# Mutating an antibody Fv against a DUF3775 domain-containing protein

The target was a DUF3775 domain-containing protein from Legionellaceae: MLNIDTETICDLLDKARQFQAKEEVSFPEETAEMDSLYVLADHQDDPVYQEVVEYIDDLRPDQQATLVALMYLGRGDYSQDEWEDAFNFAQDELTKCTGEYLLSRPSVADDIERGLNILGISYRE

The starting Fv, with its heavy chain (HC) and light chain (LC) each numbered sequentially, was: VH: QITLKESGPTLVKPTQTLTLTCTFSGFSSSSSVGAVSWIRQPPGKALEWLASIIYNDKKYYNPSLKSRLTVTKDTSKNQVVLTMTNMDPVDTATYYCARVRNGALAYWGQGTLVTVSS VL: DIQMTQSPSSLSTSVGDRVTITCRASQDINPYVAWYQQKPGKAPKLLIYDSSRLQSGVASRFSGSGSGTDFTFTISSLQPEDVATYFCQQNDDYLWTFGQGTKLEIK

The predicted pose of the binder on its target:
Amino acid sequence: MLNIDTETICDLLDKARQFQAKEEVSFPEETAEMDSLYVLADHQDDPVYQEVVEYIDDLRPDQQATLVALMYLGRGDYSQDEWEDAFNFAQDELTKCTGEYLLSRPSVADDIERGLNILGISYRE
Amino acid sequence: QITLKESGPTLVKPTQTLTLTCTFSGFSSSSSVGAVSWIRQPPGKALEWLASIIYNDKKYYNPSLKSRLTVTKDTSKNQVVLTMTNMDPVDTATYYCARVRNGALAYWGQGTLVTVSS
Amino acid sequence: DIQMTQSPSSLSTSVGDRVTITCRASQDINPYVAWYQQKPGKAPKLLIYDSSRLQSGVASRFSGSGSGTDFTFTISSLQPEDVATYFCQQNDDYLWTFGQGTKLEIK
Repeated sequence: MLNIDTETICDLLDKARQFQAKEEVSFPEETAEMDSLYVLADHQDDPVYQEVVEYIDDLRPDQQATLVALMYLGRGDYSQDEWEDAFNFAQDELTKCTGEYLLSRPSVADDIERGLNILGISYRE
Repeated sequence: QITLKESGPTLVKPTQTLTLTCTFSGFSSSSSVGAVSWIRQPPGKALEWLASIIYNDKKYYNPSLKSRLTVTKDTSKNQVVLTMTNMDPVDTATYYCARVRNGALAYWGQGTLVTVSS
Repeated sequence: DIQMTQSPSSLSTSVGDRVTITCRASQDINPYVAWYQQKPGKAPKLLIYDSSRLQSGVASRFSGSGSGTDFTFTISSLQPEDVATYFCQQNDDYLWTFGQGTKLEIK
């Protein structure tokens, strides 16, 4: 069982997709470390963006690390049997900007969803 | 910078209902309130958590006080409101609102002393 | 319902001394402990979260550690401005609870 309920993760993914699908959203080149701030400058006042970023940043550090590690798993950086390694790396590399980091990555929702599937976690029909 | 301020009555009679408002300022977005908790502290005593309102308007209450507490959020006003019914002199305390970050109470209001006496 | 038992209830030491305050939880909650400083007439200030993580803007002389049910808060070298009451808090369960506090004074 994950330390974040699956329904909450699914809601976050829906909102991340909603924000990232807007025409005005553009993404930096993907090479960023977690401690780098990739602020989508013309979206600081977007209410969907702020809601998601605020929620992620309100979570406990271990819960934030779960979201990041799910993304790593879904990207293929780690295999299923390396879950603890992915989690420990995510936890060690956490910054105070986890929500902004995750939303700056255009494939984050697909990657987290894939990570859930790799772990065999059912989350919706 | 994020700031919080509690407002409401400082004197309440026994059996009355207390309504306290926490107002947020210093956000870059006026529509975001985030997770907020209410905490009280009787003079010279320990802190006691009362209630929290978090993502998607989920609410949590101290089970010993749950029947007396209601917390609501008005994002358009950057406000969170606590209501506590049937006040008693033992409820005399400083009441704080606080903003959650990383699962902890990172930003606190200055607090408001509420005295319950006849 | 998770109880936090804090010790000692009061402590008097000298500037420059190492200060240790402990909290024991009624069940395993590692690492979900926070530590707060409260000066008279002021709101609490978060110092440590997640057992050992230093809150932004907090001096490095403050630290925390713990395992299982036992958690420790340390001031490596006591300063005059550290006179305050210190509280631990569990945040593992939505039923958040605080220790009863430790009043720290300078001899």

All structures and binding effects described here were predicted by computation, and none was measured.

## Round 1: HC I54W

HC I54W, in CDR-H2, brought a predicted gain in binding. The isoleucine had made no consistent contact with the target, whereas the larger tryptophan rested against target D58. Elsewhere, LC Y94 picked up a hydrogen bond to target Q63.

The broad indole ring probably helped by covering surface that isoleucine could not reach, beside an aspartate already held by HC A35, R99, R101 and G103. This variant became the template, the design on which the next mutation was made.

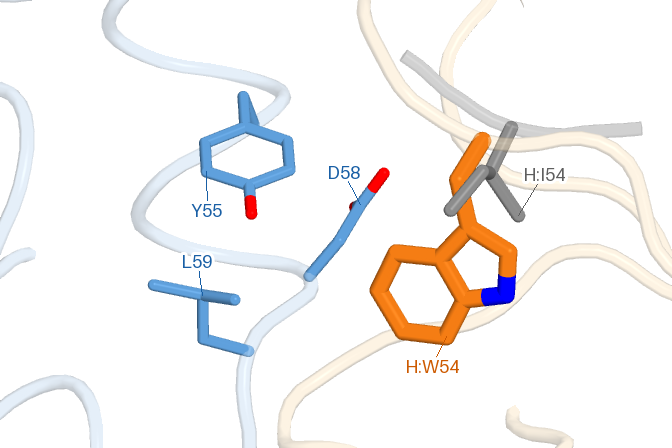
HC I54W is shown near target Y55, D58 and L59, with the old side chain in gray, the new one in orange and target residues in blue. These views use one predicted model apiece and draw its polar contacts as dashes; the description keeps to bonds found in a majority of the models.

## Round 2: LC S51A

Predicted binding was essentially unchanged by LC S51A in CDR-L2. Neither serine nor alanine kept up any contact with the target, so removing the hydroxyl apparently cost the interface nothing and added nothing. The template kept its serine.

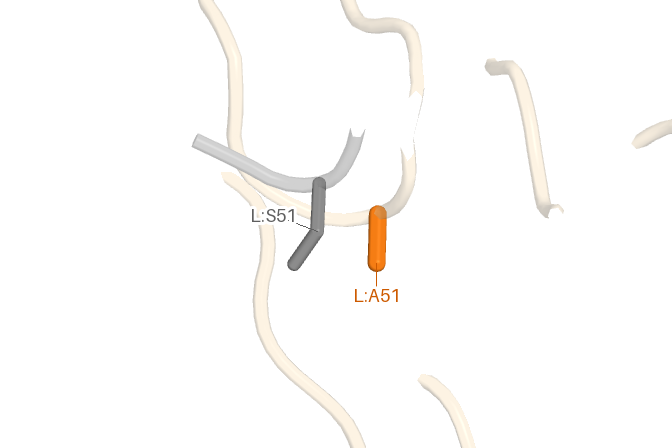
LC S51A is shown with no target residue close enough to draw.

## Round 3: LC S56M

LC S56M, also in CDR-L2, left predicted affinity about where it was. Serine had no regular partner on the target, while the longer methionine reached target K96. Leaning one flexible side chain on another may have been worth too little to matter, and the mutation was not carried forward.

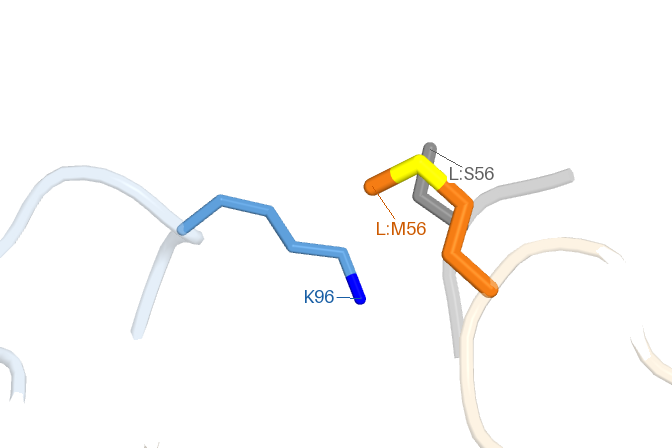
LC S56M is shown beside target K96.

## Round 4: HC S32D

In CDR-H1, HC S32D caused a large predicted loss. The serine had sat against target E51, but with aspartate the Fv could no longer be placed reliably on the target.

Charge repulsion was a likely cause. The mutation put a carboxylate next to an acidic stretch of target helix carrying E51, E54, D57 and D58, where a small neutral side chain had fitted comfortably. The template stayed as it was.

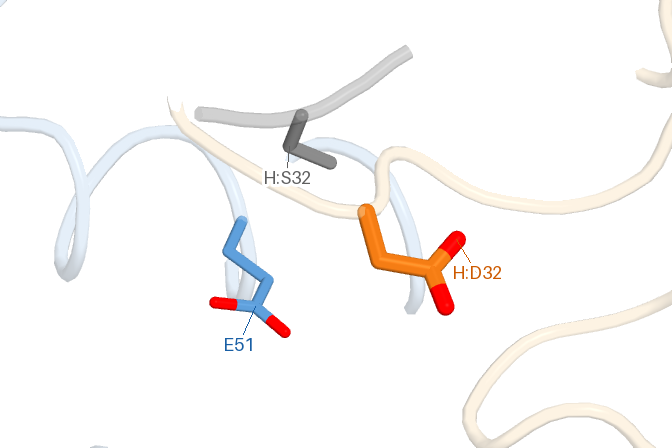
HC S32D is shown next to target E51.

## Round 5: HC G103E

Predicted binding was far weaker with HC G103E in CDR-H3. The glycine had formed backbone-to-backbone hydrogen bonds with target D58 and L59, and the variant gave no trustworthy model of the complex.

Having no side chain, glycine lets a loop approach closely and adopt backbone angles that other residues find costly. Glutamate probably crowded or reshaped this close fit, and its charge may have added repulsion from target D58. Glycine was retained.

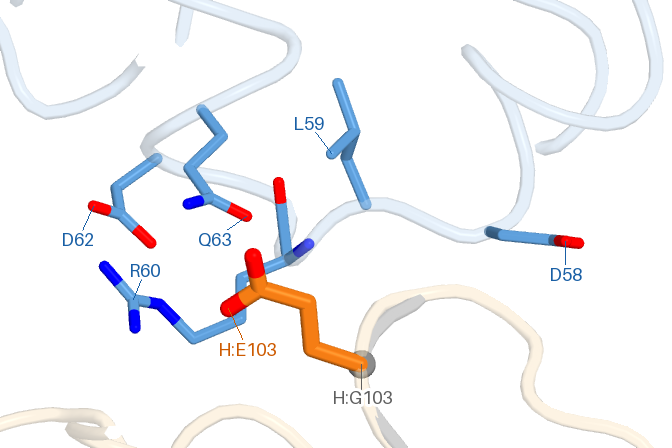
HC G103E is overlaid on the template's pose, near target D58, L59, R60, D62 and Q63.

## Round 6: HC K58S

The CDR-H2 mutation HC K58S was expected to reduce affinity sharply. In the template, the lysine formed a salt bridge with target D5. With serine, the bound arrangement became too uncertain to read contacts from.

Serine has neither the reach nor the charge of lysine, which suggested that a long, positive side chain mattered at this acidic patch. The mutation was dropped.

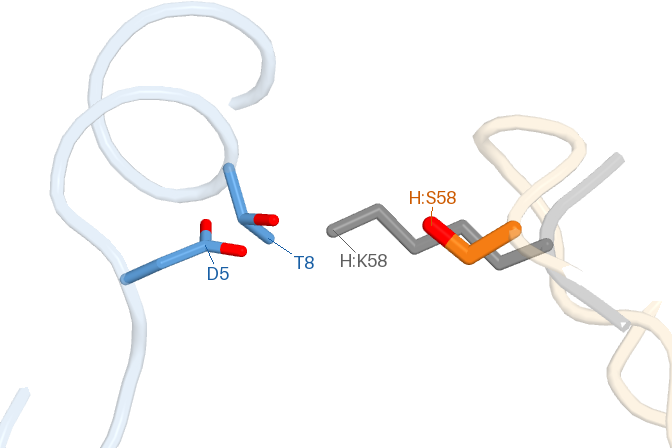
HC K58S is shown with target D5 and T8.

## Round 7: HC N102R

HC N102R, in CDR-H3, led to a predicted loss. Asparagine had made a backbone hydrogen bond with target D57 and had also bonded to target Q64. Arginine paired its backbone with those of target D57 and D58, lay against target K96 and hydrogen-bonded to that residue's backbone, but the Q64 bond was gone.

The new contacts apparently did not repay the loss of a compact polar fit, perhaps because they required pinning a flexible, positive side chain beside a lysine. Asparagine stayed in the template.

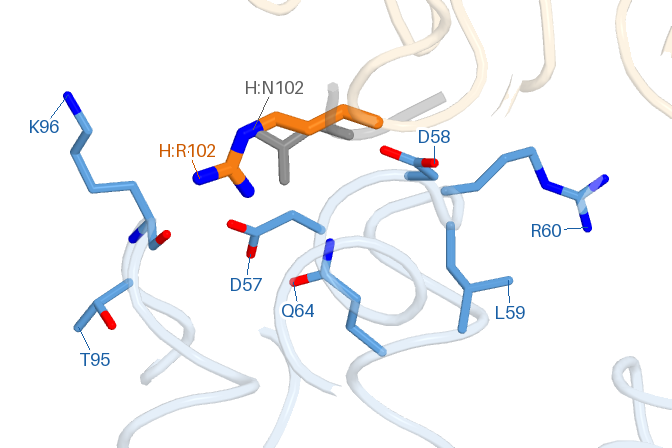
HC N102R is shown among target residues including D57, D58, Q64 and K96.

## Round 8: LC D92G

With LC D92G in CDR-L3, predicted binding was stronger. The aspartate had used its backbone to hydrogen-bond to target R60, whereas glycine only grazed that residue. On the other chain, HC S28 gained a hydrogen bond to target D45.

The local contacts did not explain the gain. Removing a negative charge facing a generally acidic target may have helped, as may a more pliable loop. The variant became the new template.

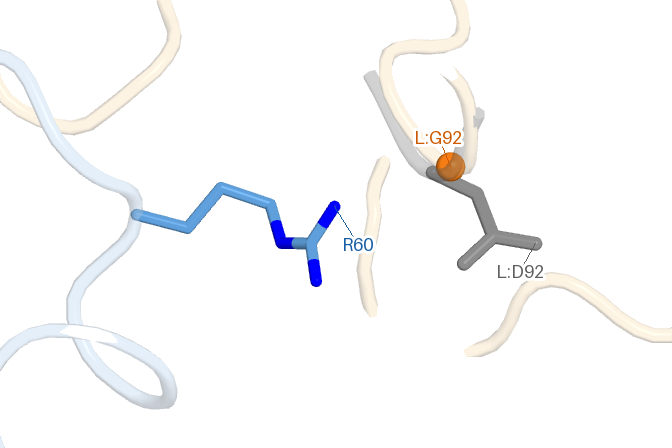
LC D92G is shown beside target R60.

## Round 9: HC G103F/LC Y94H

Pairing mutations in CDR-H3 and CDR-L3, HC G103F/LC Y94H produced a large predicted loss. Beforehand, HC G103 had bonded to the backbone of target D58 and L59, and LC Y94 to target Q63. Afterward, no dependable binding mode emerged.

Both variants that gave HC position 103 a side chain, acidic in one and aromatic in the other, fared badly, which fitted a need for glycine's size or flexibility. LC Y94H was not tested alone, however, so its share of the loss remained unknown. Neither mutation was kept.

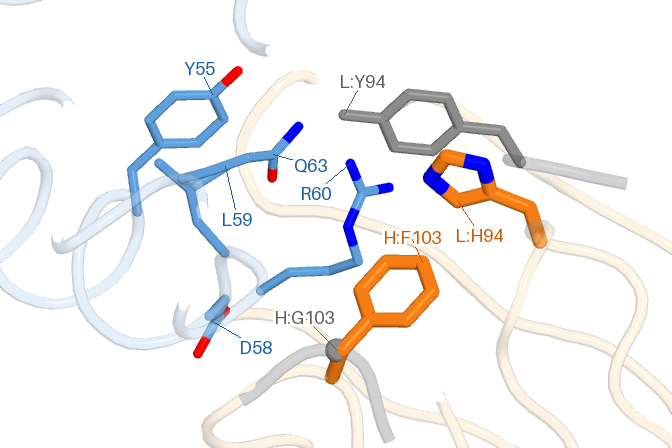
HC G103F/LC Y94H is shown with target Y55, D58, L59, R60 and Q63.

## Round 10: HC Y55F/LC L95P

HC Y55F/LC L95P was expected to enhance affinity. In CDR-H2, the tyrosine had lain against target T8, D11, L12, K15, E51 and Y55, with hydrogen bonds to D11 and K15. Phenylalanine gave up those bonds but stayed against target T8, D11, L12 and Y55. In CDR-L3, neither leucine nor proline at LC position 95 engaged the target consistently.

Other contacts shifted too. HC K58 gained a salt bridge with target E7, and HC N56 settled against target D11 while losing its bond to K15. HC W54 lost a contact with target Y55, and the bond from HC S28 to target D45 disappeared.

A plain ring may have suited the partly hydrophobic patch around target L12 and Y55, since a buried hydroxyl must pay for shedding water. Proline may also have stiffened its loop. The two effects could not be separated, and both mutations entered the template.

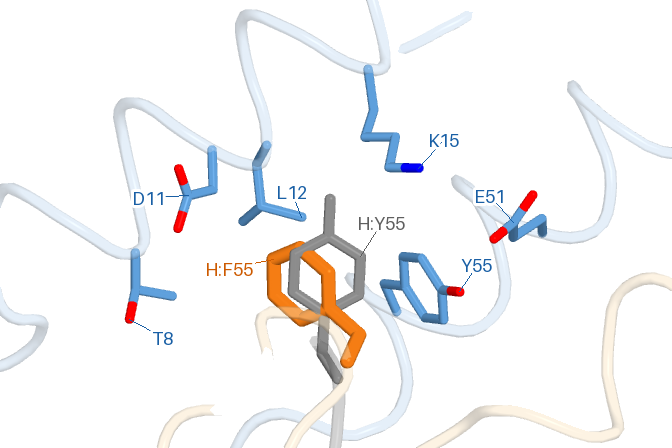
HC Y55F is shown against target T8, D11, L12, K15, E51 and Y55.

## Round 11: HC F55W

Enlarging the same CDR-H2 ring with HC F55W made predicted binding weaker. Tryptophan still touched target D11, L12 and Y55 but lost the contact that phenylalanine had with target T8. The bulkier indole probably sat less well in this patch, even though tryptophan had been favored one position earlier in the loop. Phenylalanine was kept.

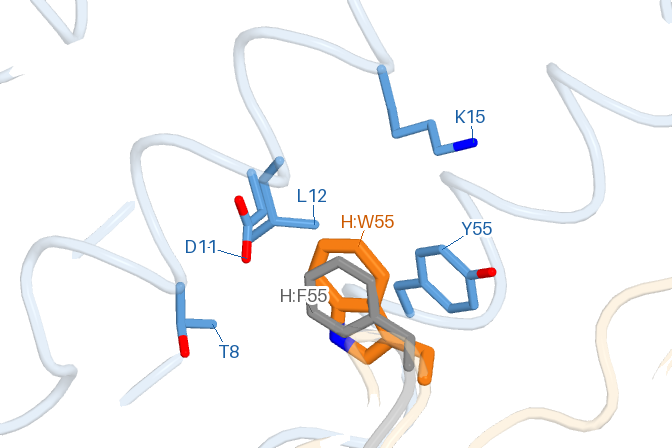
HC F55W is shown with target T8, D11, L12, K15 and Y55.

## Round 12: LC S51A

Tried again on the updated template, LC S51A made no appreciable difference to predicted affinity. As before, neither residue had a lasting contact with the target, and the intervening mutations had apparently given this CDR-L2 position no new role. Serine remained.

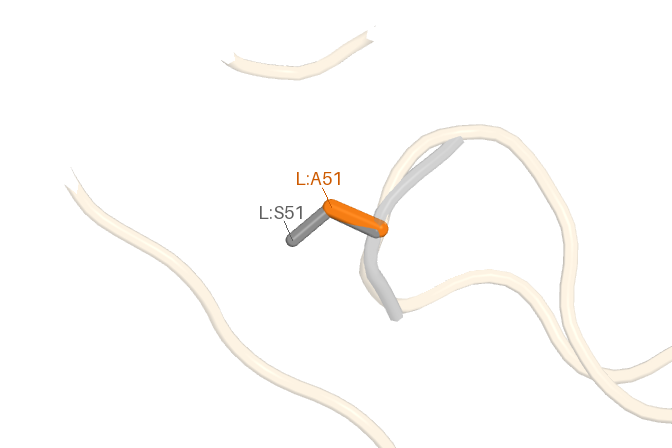
LC S51A is shown without target residues, as none lay near enough.

## Round 13: LC P31T

LC P31T, in CDR-L1, gave a predicted gain. Neither proline nor threonine made a persistent contact with the target, so the contacts offered no explanation. One possibility was that freeing the backbone from the proline ring helped the neighboring LC Y32 sit against target R60 and D62. The mutation joined the template.

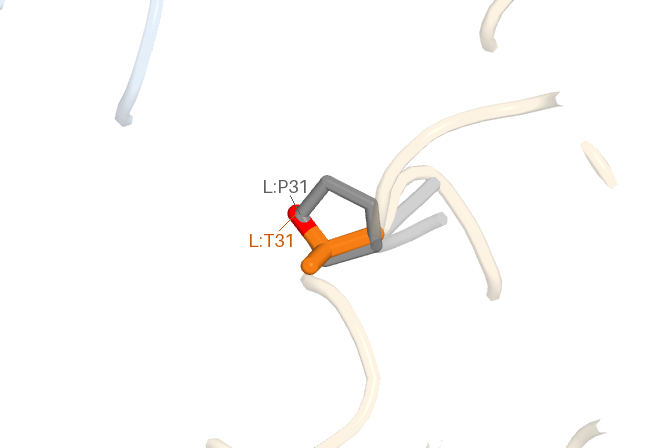
LC P31T is shown with no target residue within drawing distance.

## Round 14: HC R101I/LC Y32N

For HC R101I/LC Y32N, predicted binding stayed about level. In CDR-H3, arginine had formed salt bridges with target D57 and D58 and a hydrogen bond to the backbone of E54, while isoleucine merely brushed the two aspartates. In CDR-L1, tyrosine had rested on target R60 and D62 and hydrogen-bonded to D62. Asparagine bonded to both and still lay against R60.

Elsewhere, LC D50 no longer sat close to the like-charged target D62. HC W54 gained contact with target L59, and HC F55 with target K15 and E51, while HC F55 and N56 both let go of target T8. The new contacts and eased repulsion may have offset the lost salt bridges, or both mutations may have mattered little. The template was left unchanged.

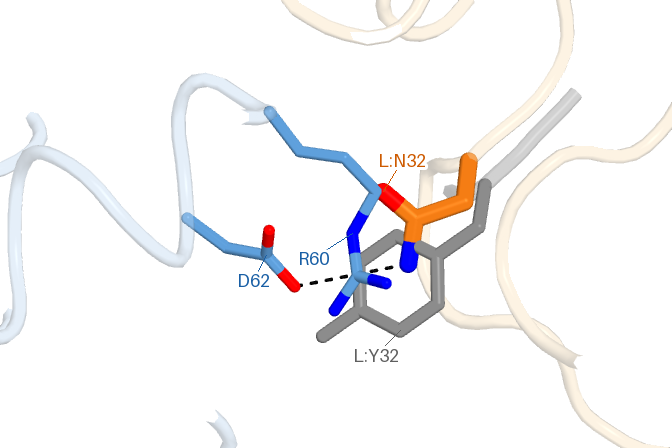
LC Y32N is shown beside target R60 and D62.

## The design with HC I54W/Y55F and LC P31T/D92G/L95P

The best design overall was the template from round 13, whose predicted binding was far stronger than that of the starting Fv and whose interface was modelled with confidence.

Its sequence was: VH: QITLKESGPTLVKPTQTLTLTCTFSGFSSSSSVGAVSWIRQPPGKALEWLASIWFNDKKYYNPSLKSRLTVTKDTSKNQVVLTMTNMDPVDTATYYCARVRNGALAYWGQGTLVTVSS VL: DIQMTQSPSSLSTSVGDRVTITCRASQDINTYVAWYQQKPGKAPKLLIYDSSRLQSGVASRFSGSGSGTDFTFTISSLQPEDVATYFCQQNGDYPWTFGQGTKLEIK

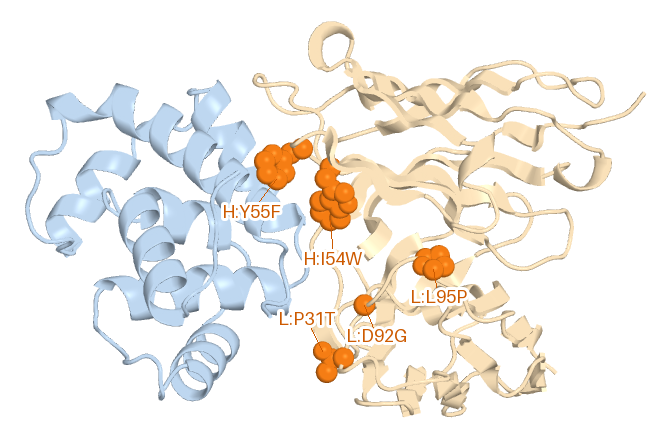
The whole final complex is shown with the target in pale blue, the Fv in pale orange and the side chains changed from the start as orange spheres.

## What this target wants from a binder

The predictions favored a binder centered on target D58 and its acidic helix. HC R99 and R101 supplied salt bridges there, HC A35, N102 and G103 made backbone hydrogen bonds, and a large aromatic at HC 54 added packing. Glycine was preferred at HC 103, and asparagine, which reached target Q64, at HC 102. HC R101 could be replaced without a predicted loss, at least alongside LC Y32N.

Around target T8, D11, L12 and Y55, the models favored phenylalanine at HC 55, introduced together with LC P95, and lysine at HC 58 to pair with target D5 and E7. LC Y32, Y49, D50, R53 and N91 covered target R60 to D62. LC T31 and G92 were also favored despite little or no direct contact.

The predictions argued against an acid at HC 32, a side chain at HC 103, arginine at HC 102, tryptophan at HC 55 and the loss of the long, positive side chain at HC 58. Reaching out to target K96 brought no predicted benefit from either position that touched it.